Interviewer: The target is a PepSY domain-containing protein from Alphaproteobacteria: MTRILALALALALPATAFASSDDYGLTTERMTEIRTKLTAEGYEVRKIEMEDGMIEAYVLKDGQRLEIYLDAALNVVRTKVDD

The starting antibody Fv, with its heavy (HC) and light (LC) chains each numbered sequentially, is: VH: EVKLEESGGGLVQPGGSMKLSCVASGFIFSIFLMNWVRQSPEKGLDWVAEIRTKVNNYVTHYAESVKGRFTISRDDSKNSVYLQMNNLRPEDTGIYYCTPETDGLDYWGQGTLVTVSA VL: DVVMTQTPLSLPVSLGDQASISCRSSQSLNDKFANNNLHWFLQKPGQSPKLLIYKVSNRASGVPERFSGSGSGTDFTLKISRVEAEDLGVYFCSQDGWDSITFGGGTKLEIK

A model of the two together, with the target as the first chain:
Amino acid sequence: MTRILALALALALPATAFASSDDYGLTTERMTEIRTKLTAEGYEVRKIEMEDGMIEAYVLKDGQRLEIYLDAALNVVRTKVDD
Amino acid sequence: EVKLEESGGGLVQPGGSMKLSCVASGFIFSIFLMNWVRQSPEKGLDWVAEIRTKVNNYVTHYAESVKGRFTISRDDSKNSVYLQMNNLRPEDTGIYYCTPETDGLDYWGQGTLVTVSA
Amino acid sequence: DVVMTQTPLSLPVSLGDQASISCRSSQSLNDKFANNNLHWFLQKPGQSPKLLIYKVSNRASGVPERFSGSGSGTDFTLKISRVEAEDLGVYFCSQDGWDSITFGGGTKLEIK
């Protein structure tokens, strides 16, 4: 169970309340999709979570520790080098 | 559903060797870092070893207490991770679990009991 | 390595009591790998550990509301508001980071 939040069912409008796995939800299927995509791009994915309203992946590539932020369509929005 | 099945434990004398196996299913094994974790009555849970994925060249790391004696390996074609244990000591006694590093999903099998006794 | 220190080692209670278990880390868990990667497990007699609380305060599926987690930085607490017989067992905290997973020493919750 990767339930990010029951956020909107009480407050959200009815149509958006159906997104119990909303656009940024971290279902098992969604996390597998993210891991598979980033692995194909040469990253070792260590952790995936929601952070600041974005999908955040902690990854390793060529010995470098990175945090990759993705939008709901899995486009990279930001990459941060982990100091 | 995720399943992990550890095997290969048993009774062994100090100084002996043993190889543990873990077969996994229900997830894409090859893209997850795998761990061995053990549990004893005296020390509780302690991490033993990790093996990373193919994209990180299957790099391994070990707890200081087992370094030089234990070797972790994996076979992605068989969805399996292994732990070769040499020069076993009584303090290595415990239940051994394999676990994938997941995003808050910690899966544990039944474990396999290793007893090192004179 | 991050050392996890768990207290008490044994916690005798009566059914219906509140129980509180402490976990301290030797380094702040507000670090760069992932914030608050502190988890709690319950191991009932004869069973494997089961995830109870993840990321400090989030209950795993099926975990009753009487369980709550809190804390930040180096100090974390698991509370059980009213202990029931099914809660007996050993509780472990854990953290995971870039280099390893470390566990607390365990707290045995048992009947007085």

Designer: Every structure and binding outcome here is a computed prediction, not a measurement.

Interviewer: HC Leu33 packs on the target's Arg46, and LC Ala34 on its Lys47 and Tyr58. How does HC L33W with LC A34W look for binding?

Designer: Poor; predicted binding deteriorates sharply, and no reliable pose emerges. Two bulky rings may crowd the target's strands, though either could be responsible. We keep the starting design.

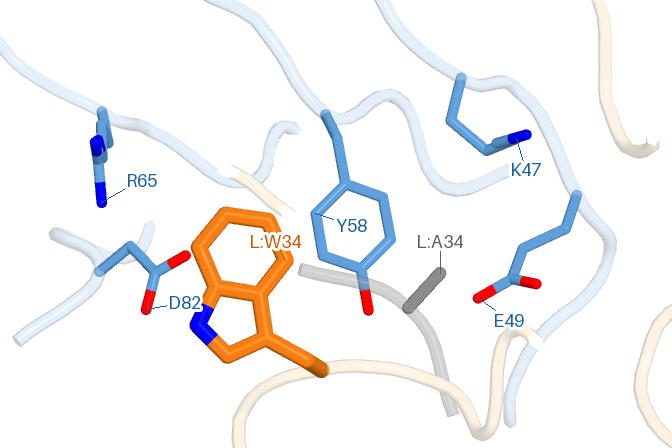
LC A34W is overlaid on the earlier pose near the target's Lys47, Tyr58 and Arg65, with the old side chain gray, the new one orange and target residues blue. Here and below, any dashes link polar atoms that lie close in one sampled model; the text follows the consensus of the predictions, so the two can differ.

Interviewer: HC Ile31 rests against the target's helix at Arg35 and Thr39. Might you tell me if HC I31L makes a weaker binder?

Designer: Not weaker; predicted to be stronger, in fact. Leucine keeps both contacts and adds the target's Thr36. The pose shifts, and HC Asp103 loses its packing on the target's Met31, Lys47 and Ile48. Branching farther from the backbone probably helps leucine fit the helix. This becomes the best design so far.

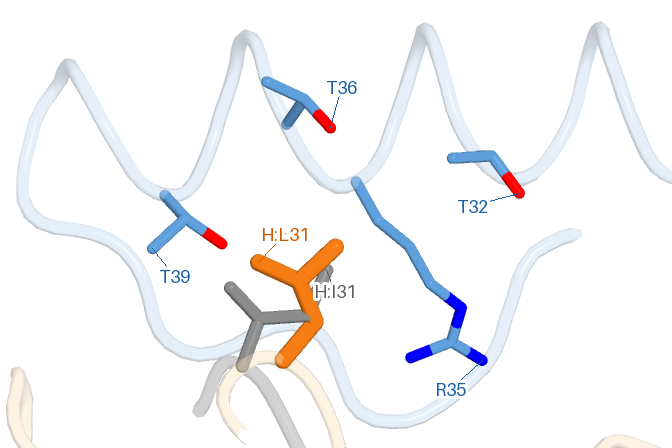
HC I31L is shown beside the target's Arg35, Thr36 and Thr39.

Interviewer: Suppose HC L31E replaced that leucine, and LC D96E lengthened the aspartate paired with the target's Lys47. Would this be a poorer binder?

Designer: Yes, a far poorer one in the prediction, with no dependable pose. Charge may disrupt the helix packing, or the longer acid may misplace the salt bridge. Neither mutation is kept.

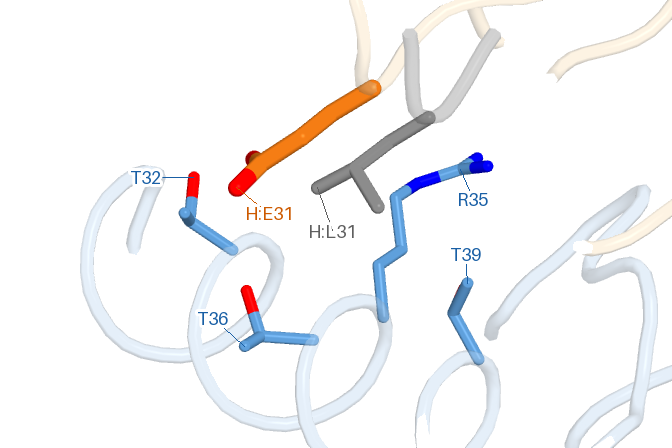
HC L31E is overlaid on the earlier pose by the target's Arg35, Thr36 and Thr39.

Interviewer: LC Phe33 lies against the target's Arg46, Lys47 and Tyr58. Does LC F33E weaken binding?

Designer: Yes, the model says it does, severely, and the binder finds no convincing position. An acid seems a natural partner for two basic residues, but their long hydrocarbon stems and the tyrosine probably need a ring to pack against. Phenylalanine stays.

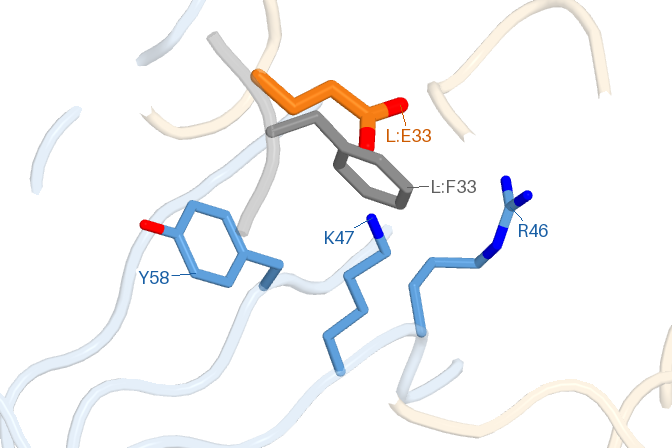
LC F33E is shown with the target's Arg46, Lys47 and Tyr58.

Interviewer: LC Ser61 grazes the target's Ala19, and LC Asp99 forms a salt bridge with its Arg65. How does LC S61P with LC D99E look?

Designer: Unremarkable, with predicted binding about unchanged. In a shifted pose, proline makes no lasting contact, while glutamate keeps the bridge and touches the target's Met1. Either acid seems to serve here. We keep neither mutation.

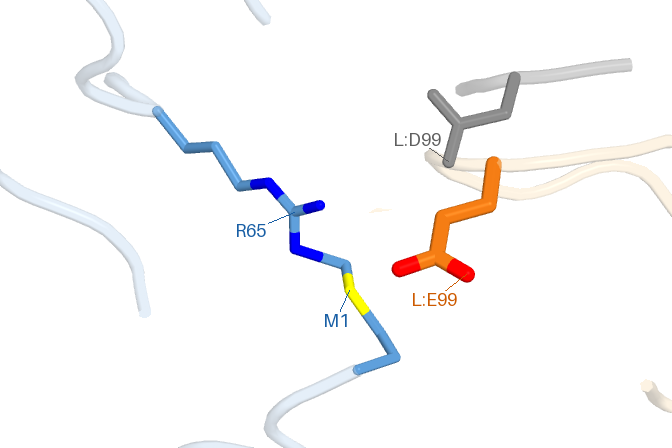
LC D99E is shown with the target's Met1 and Arg65.

Interviewer: LC Ala60 has no regular contact with the target. I was wondering whether LC A60N makes a weaker binder.

Designer: Not weaker, just about equivalent in the prediction. Asparagine finds no partner either, which probably explains it, although the pose moves and LC Trp98 loses contact with the target's Leu60. The mutation is set aside.

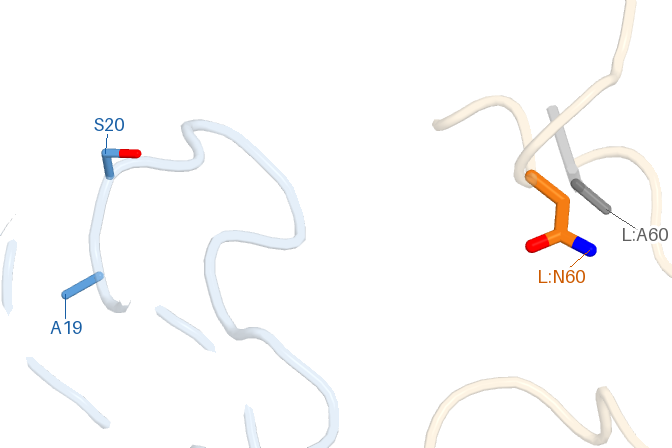
LC A60N is shown near the target's Ala19 and Ser20.

Interviewer: LC Arg59 also makes no consistent contact. Suppose LC R59Y were present. Would the binder become poorer?

Designer: No, it is expected to be about as good as before. Tyrosine stays clear of the target too, so trading a charge for a ring seems to matter little. The best design so far still carries only HC I31L.

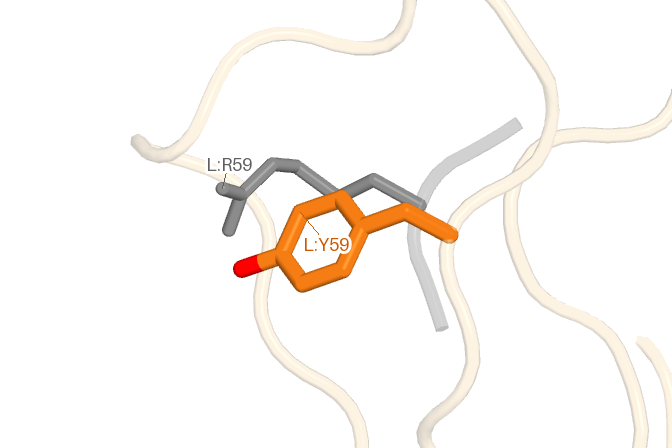
LC R59Y is shown with no target residue close enough to draw.

Interviewer: HC Val55 packs on the target's Gly42, Tyr43 and Glu44, while HC Gly104 brushes its Lys47. Does HC V55P with HC G104D weaken binding?

Designer: No, it strengthens predicted binding. The pose shifts, and proline meets the target's Thr39, Tyr43 and Glu44. The new aspartate has no stable contact, but neighboring HC Asp103 regains the target's Met31 and Ile48. Both mutations restrict backbone freedom and may steady their loops, though I can't divide the credit. Both join the best design so far.

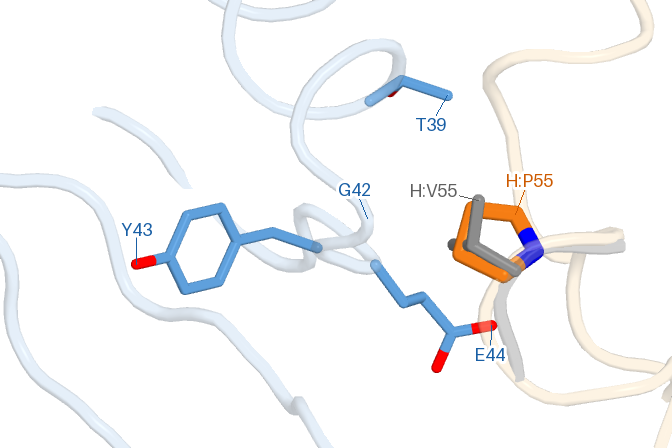
HC V55P is shown with the target's Thr39, Gly42, Tyr43 and Glu44.

Interviewer: HC Glu101 packs and forms a salt bridge with the target's Arg46, and LC Ala34 sits against its Lys47 and Tyr58. How does HC E101Y with LC A34S look?

Designer: Poor; modelled binding deteriorates. Tyrosine keeps the packing without the bridge, and serine loses steady contact. HC Asp103 also lets go of the target's Met31 and Ile48. LC Lys32 gains bridges to the target's Glu51 and Glu56 and a hydrogen bond to its Tyr58, apparently too little to compensate. We discard both mutations.

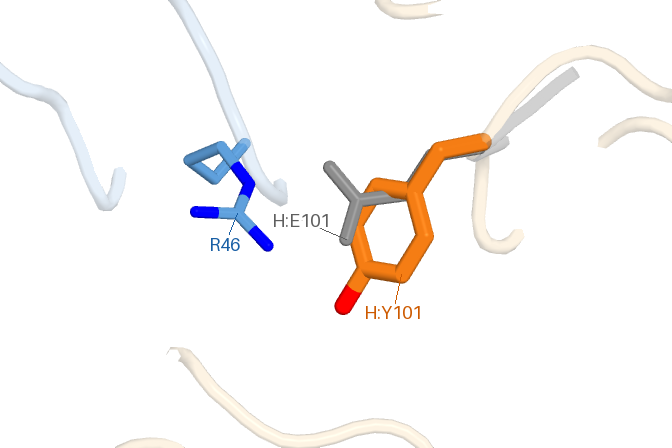
HC E101Y is shown beside the target's Arg46.

Interviewer: HC Phe32 packs on the target's Arg35, and HC Leu33 on its Arg46. Could you tell me if HC F32D with HC L33Q makes a weaker binder?

Designer: Yes, a much weaker one by prediction, without a trustworthy pose. Both mutations remove nonpolar surface that probably cushions the arginines, though their effects can't be separated. The original residues stay.

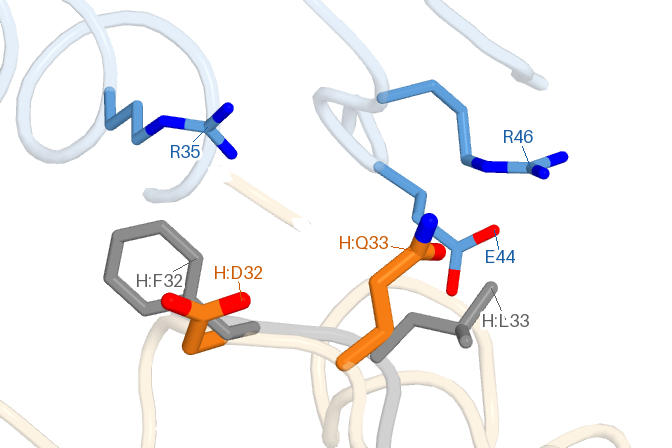
HC F32D and HC L33Q are overlaid on the earlier pose near the target's Arg35, Glu44 and Arg46.

Interviewer: HC Asp103 bridges to the target's Arg35, packs on its Met31 and Ile48, and hydrogen-bonds to that isoleucine's backbone. Suppose HC D103Y came with HC E101D, shortening the acid at the target's Arg46. Would the binder be poorer?

Designer: Yes, far poorer, as computed. HC Asp101 keeps the bridge but loses the packing, and HC Tyr103 only packs on the target's Lys47. LC Asn37 gains a hydrogen bond to that lysine, while HC Pro55 leaves the target's Glu44. I suspect losing the aspartate's link to both helix and strand is costly, but the pair doesn't isolate that. Neither is kept.

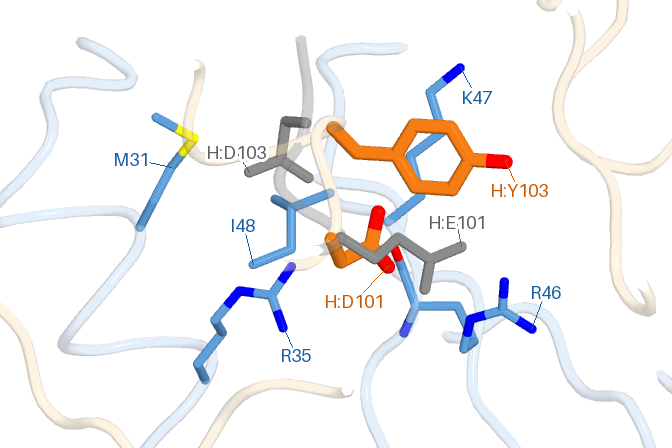
HC D103Y and HC E101D are shown with the target's Met31, Arg35, Arg46, Lys47 and Ile48.

Interviewer: HC Leu31 lies along the target's Arg35, Thr36 and Thr39. Does HC L31Y weaken binding?

Designer: Yes, the predicted loss is large. Tyrosine keeps all three contacts and even hydrogen-bonds to the target's Thr36, so local contacts don't explain it. Its bulk may displace the binder: the pose shifts, HC Pro55 loses the target's Glu44, and HC Asp103 picks up its Lys47. Leucine stays.

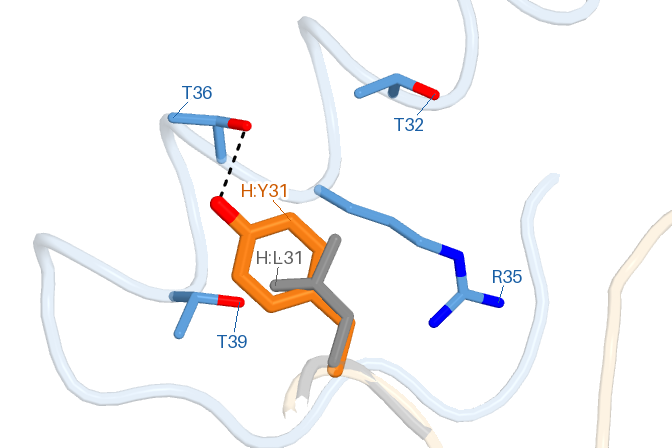
HC L31Y is shown by the target's Arg35, Thr36 and Thr39, with the old binder overlaid on the new pose.

Interviewer: How does HC L31R at that same helix contact look, together with LC G97E, where the glycine's backbone hydrogen-bonds to the target's Arg46?

Designer: Poor; expected binding falls steeply, and the pose is unresolved. The new arginine could repel the target's Arg35, or glutamate could crowd the space glycine leaves open. We drop both.

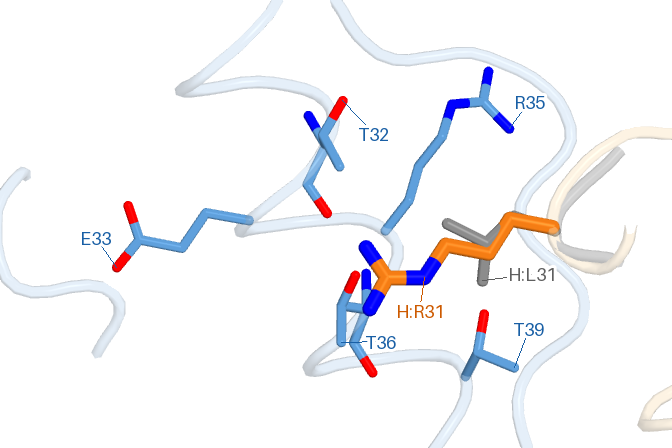
HC L31R is overlaid on the earlier pose near the target's Glu33, Arg35, Thr36 and Thr39.

Interviewer: HC Phe32 leans on the target's Arg35, and HC Pro55 on its Thr39, Tyr43 and Glu44. I wonder whether HC F32E with HC P55G makes a weaker binder.

Designer: Yes, far weaker in the model, which settles on no credible pose. Glutamate removes the aromatic face, while glycine removes packing surface and probably loosens the loop. Either could be to blame, and neither goes forward.

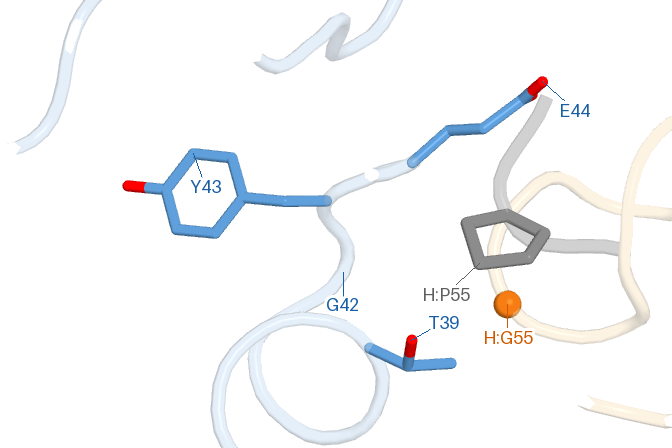
HC P55G is shown with the target's Thr39, Gly42, Tyr43 and Glu44.

Interviewer: Suppose HC F32W alone put a larger ring against the target's Arg35. Would that be a poorer binder?

Designer: Yes, it is predicted to be poorer. Tryptophan still packs on the arginine, so the contacts offer no explanation. Perhaps the site suits a ring of phenylalanine's size, which we retain.

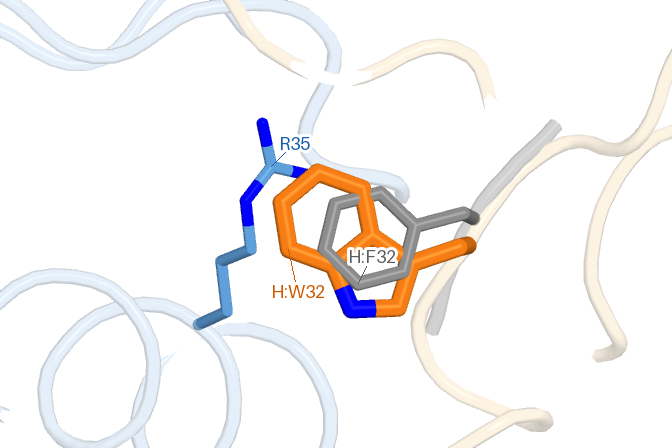
HC F32W is shown beside the target's Arg35.

Interviewer: HC Arg52 packs on the target's Glu44 but sits near its like-charged Arg46. LC Lys32 currently has no persistent contact. Does HC R52G with LC K32R weaken binding?

Designer: No, it strengthens computed binding. Glycine only skims the target's Glu44, and the new arginine its Lys80. As the pose shifts, HC Glu50 forms a salt bridge with the target's Arg46 and HC Leu33 reaches its Glu44. HC Pro55 loses that glutamate, and LC Gly97 loses its hydrogen bond. Relief of charge repulsion is a plausible reason, though neither mutation is seen alone. Both are kept.

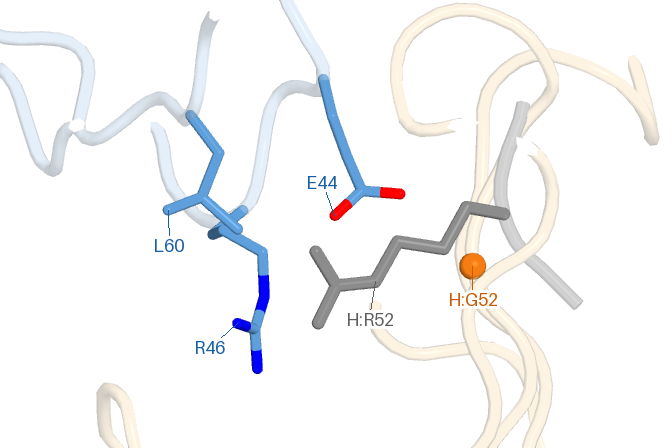
HC R52G is shown with the target's Glu44, Arg46 and Leu60.

Interviewer: Which design is best overall?

Designer: That last mutant, carrying HC I31L, R52G, V55P and G104D with LC K32R. It is predicted to bind far better than the start, with a confidently modelled interface. Its sequence is: VH: EVKLEESGGGLVQPGGSMKLSCVASGFIFSLFLMNWVRQSPEKGLDWVAEIGTKPNNYVTHYAESVKGRFTISRDDSKNSVYLQMNNLRPEDTGIYYCTPETDDLDYWGQGTLVTVSA VL: DVVMTQTPLSLPVSLGDQASISCRSSQSLNDRFANNNLHWFLQKPGQSPKLLIYKVSNRASGVPERFSGSGSGTDFTLKISRVEAEDLGVYFCSQDGWDSITFGGGTKLEIK

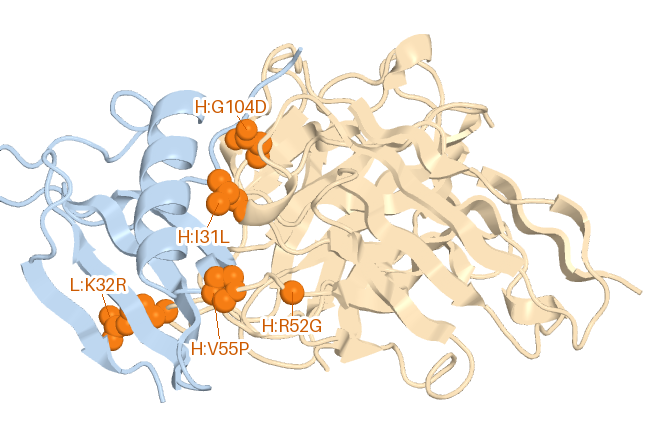
The whole final complex shows the target in pale blue, the binder in pale orange and the changed side chains as orange spheres.

Interviewer: What does this target want from a binder?

Designer: The predictions favor both acids and nonpolar packing around its basic residues. On the helix, HC Leu31 and HC Phe32 pack against the target's Arg35, while HC Asp103 pairs with it and reaches the backbone of the target's Ile48.

Along the strands, HC Glu50 and HC Glu101 pair with the target's Arg46, LC Asp96 with its Lys47, and LC Lys55 with its Glu49. LC Phe33 and LC Trp98 lay aromatic rings against the target's Arg46 and Tyr58, supported by HC Leu33. HC Thr53 and HC Asn56 hydrogen-bond to the target's Glu44, and compact HC Pro55 fits by its Tyr43.

The predictions argue against larger rings at HC positions 31 and 32, acids in place of the contacting phenylalanines, and probably positive charge beside the target's Arg46. The mutations tried at LC positions 59 to 61, away from the main interface, make little predicted difference.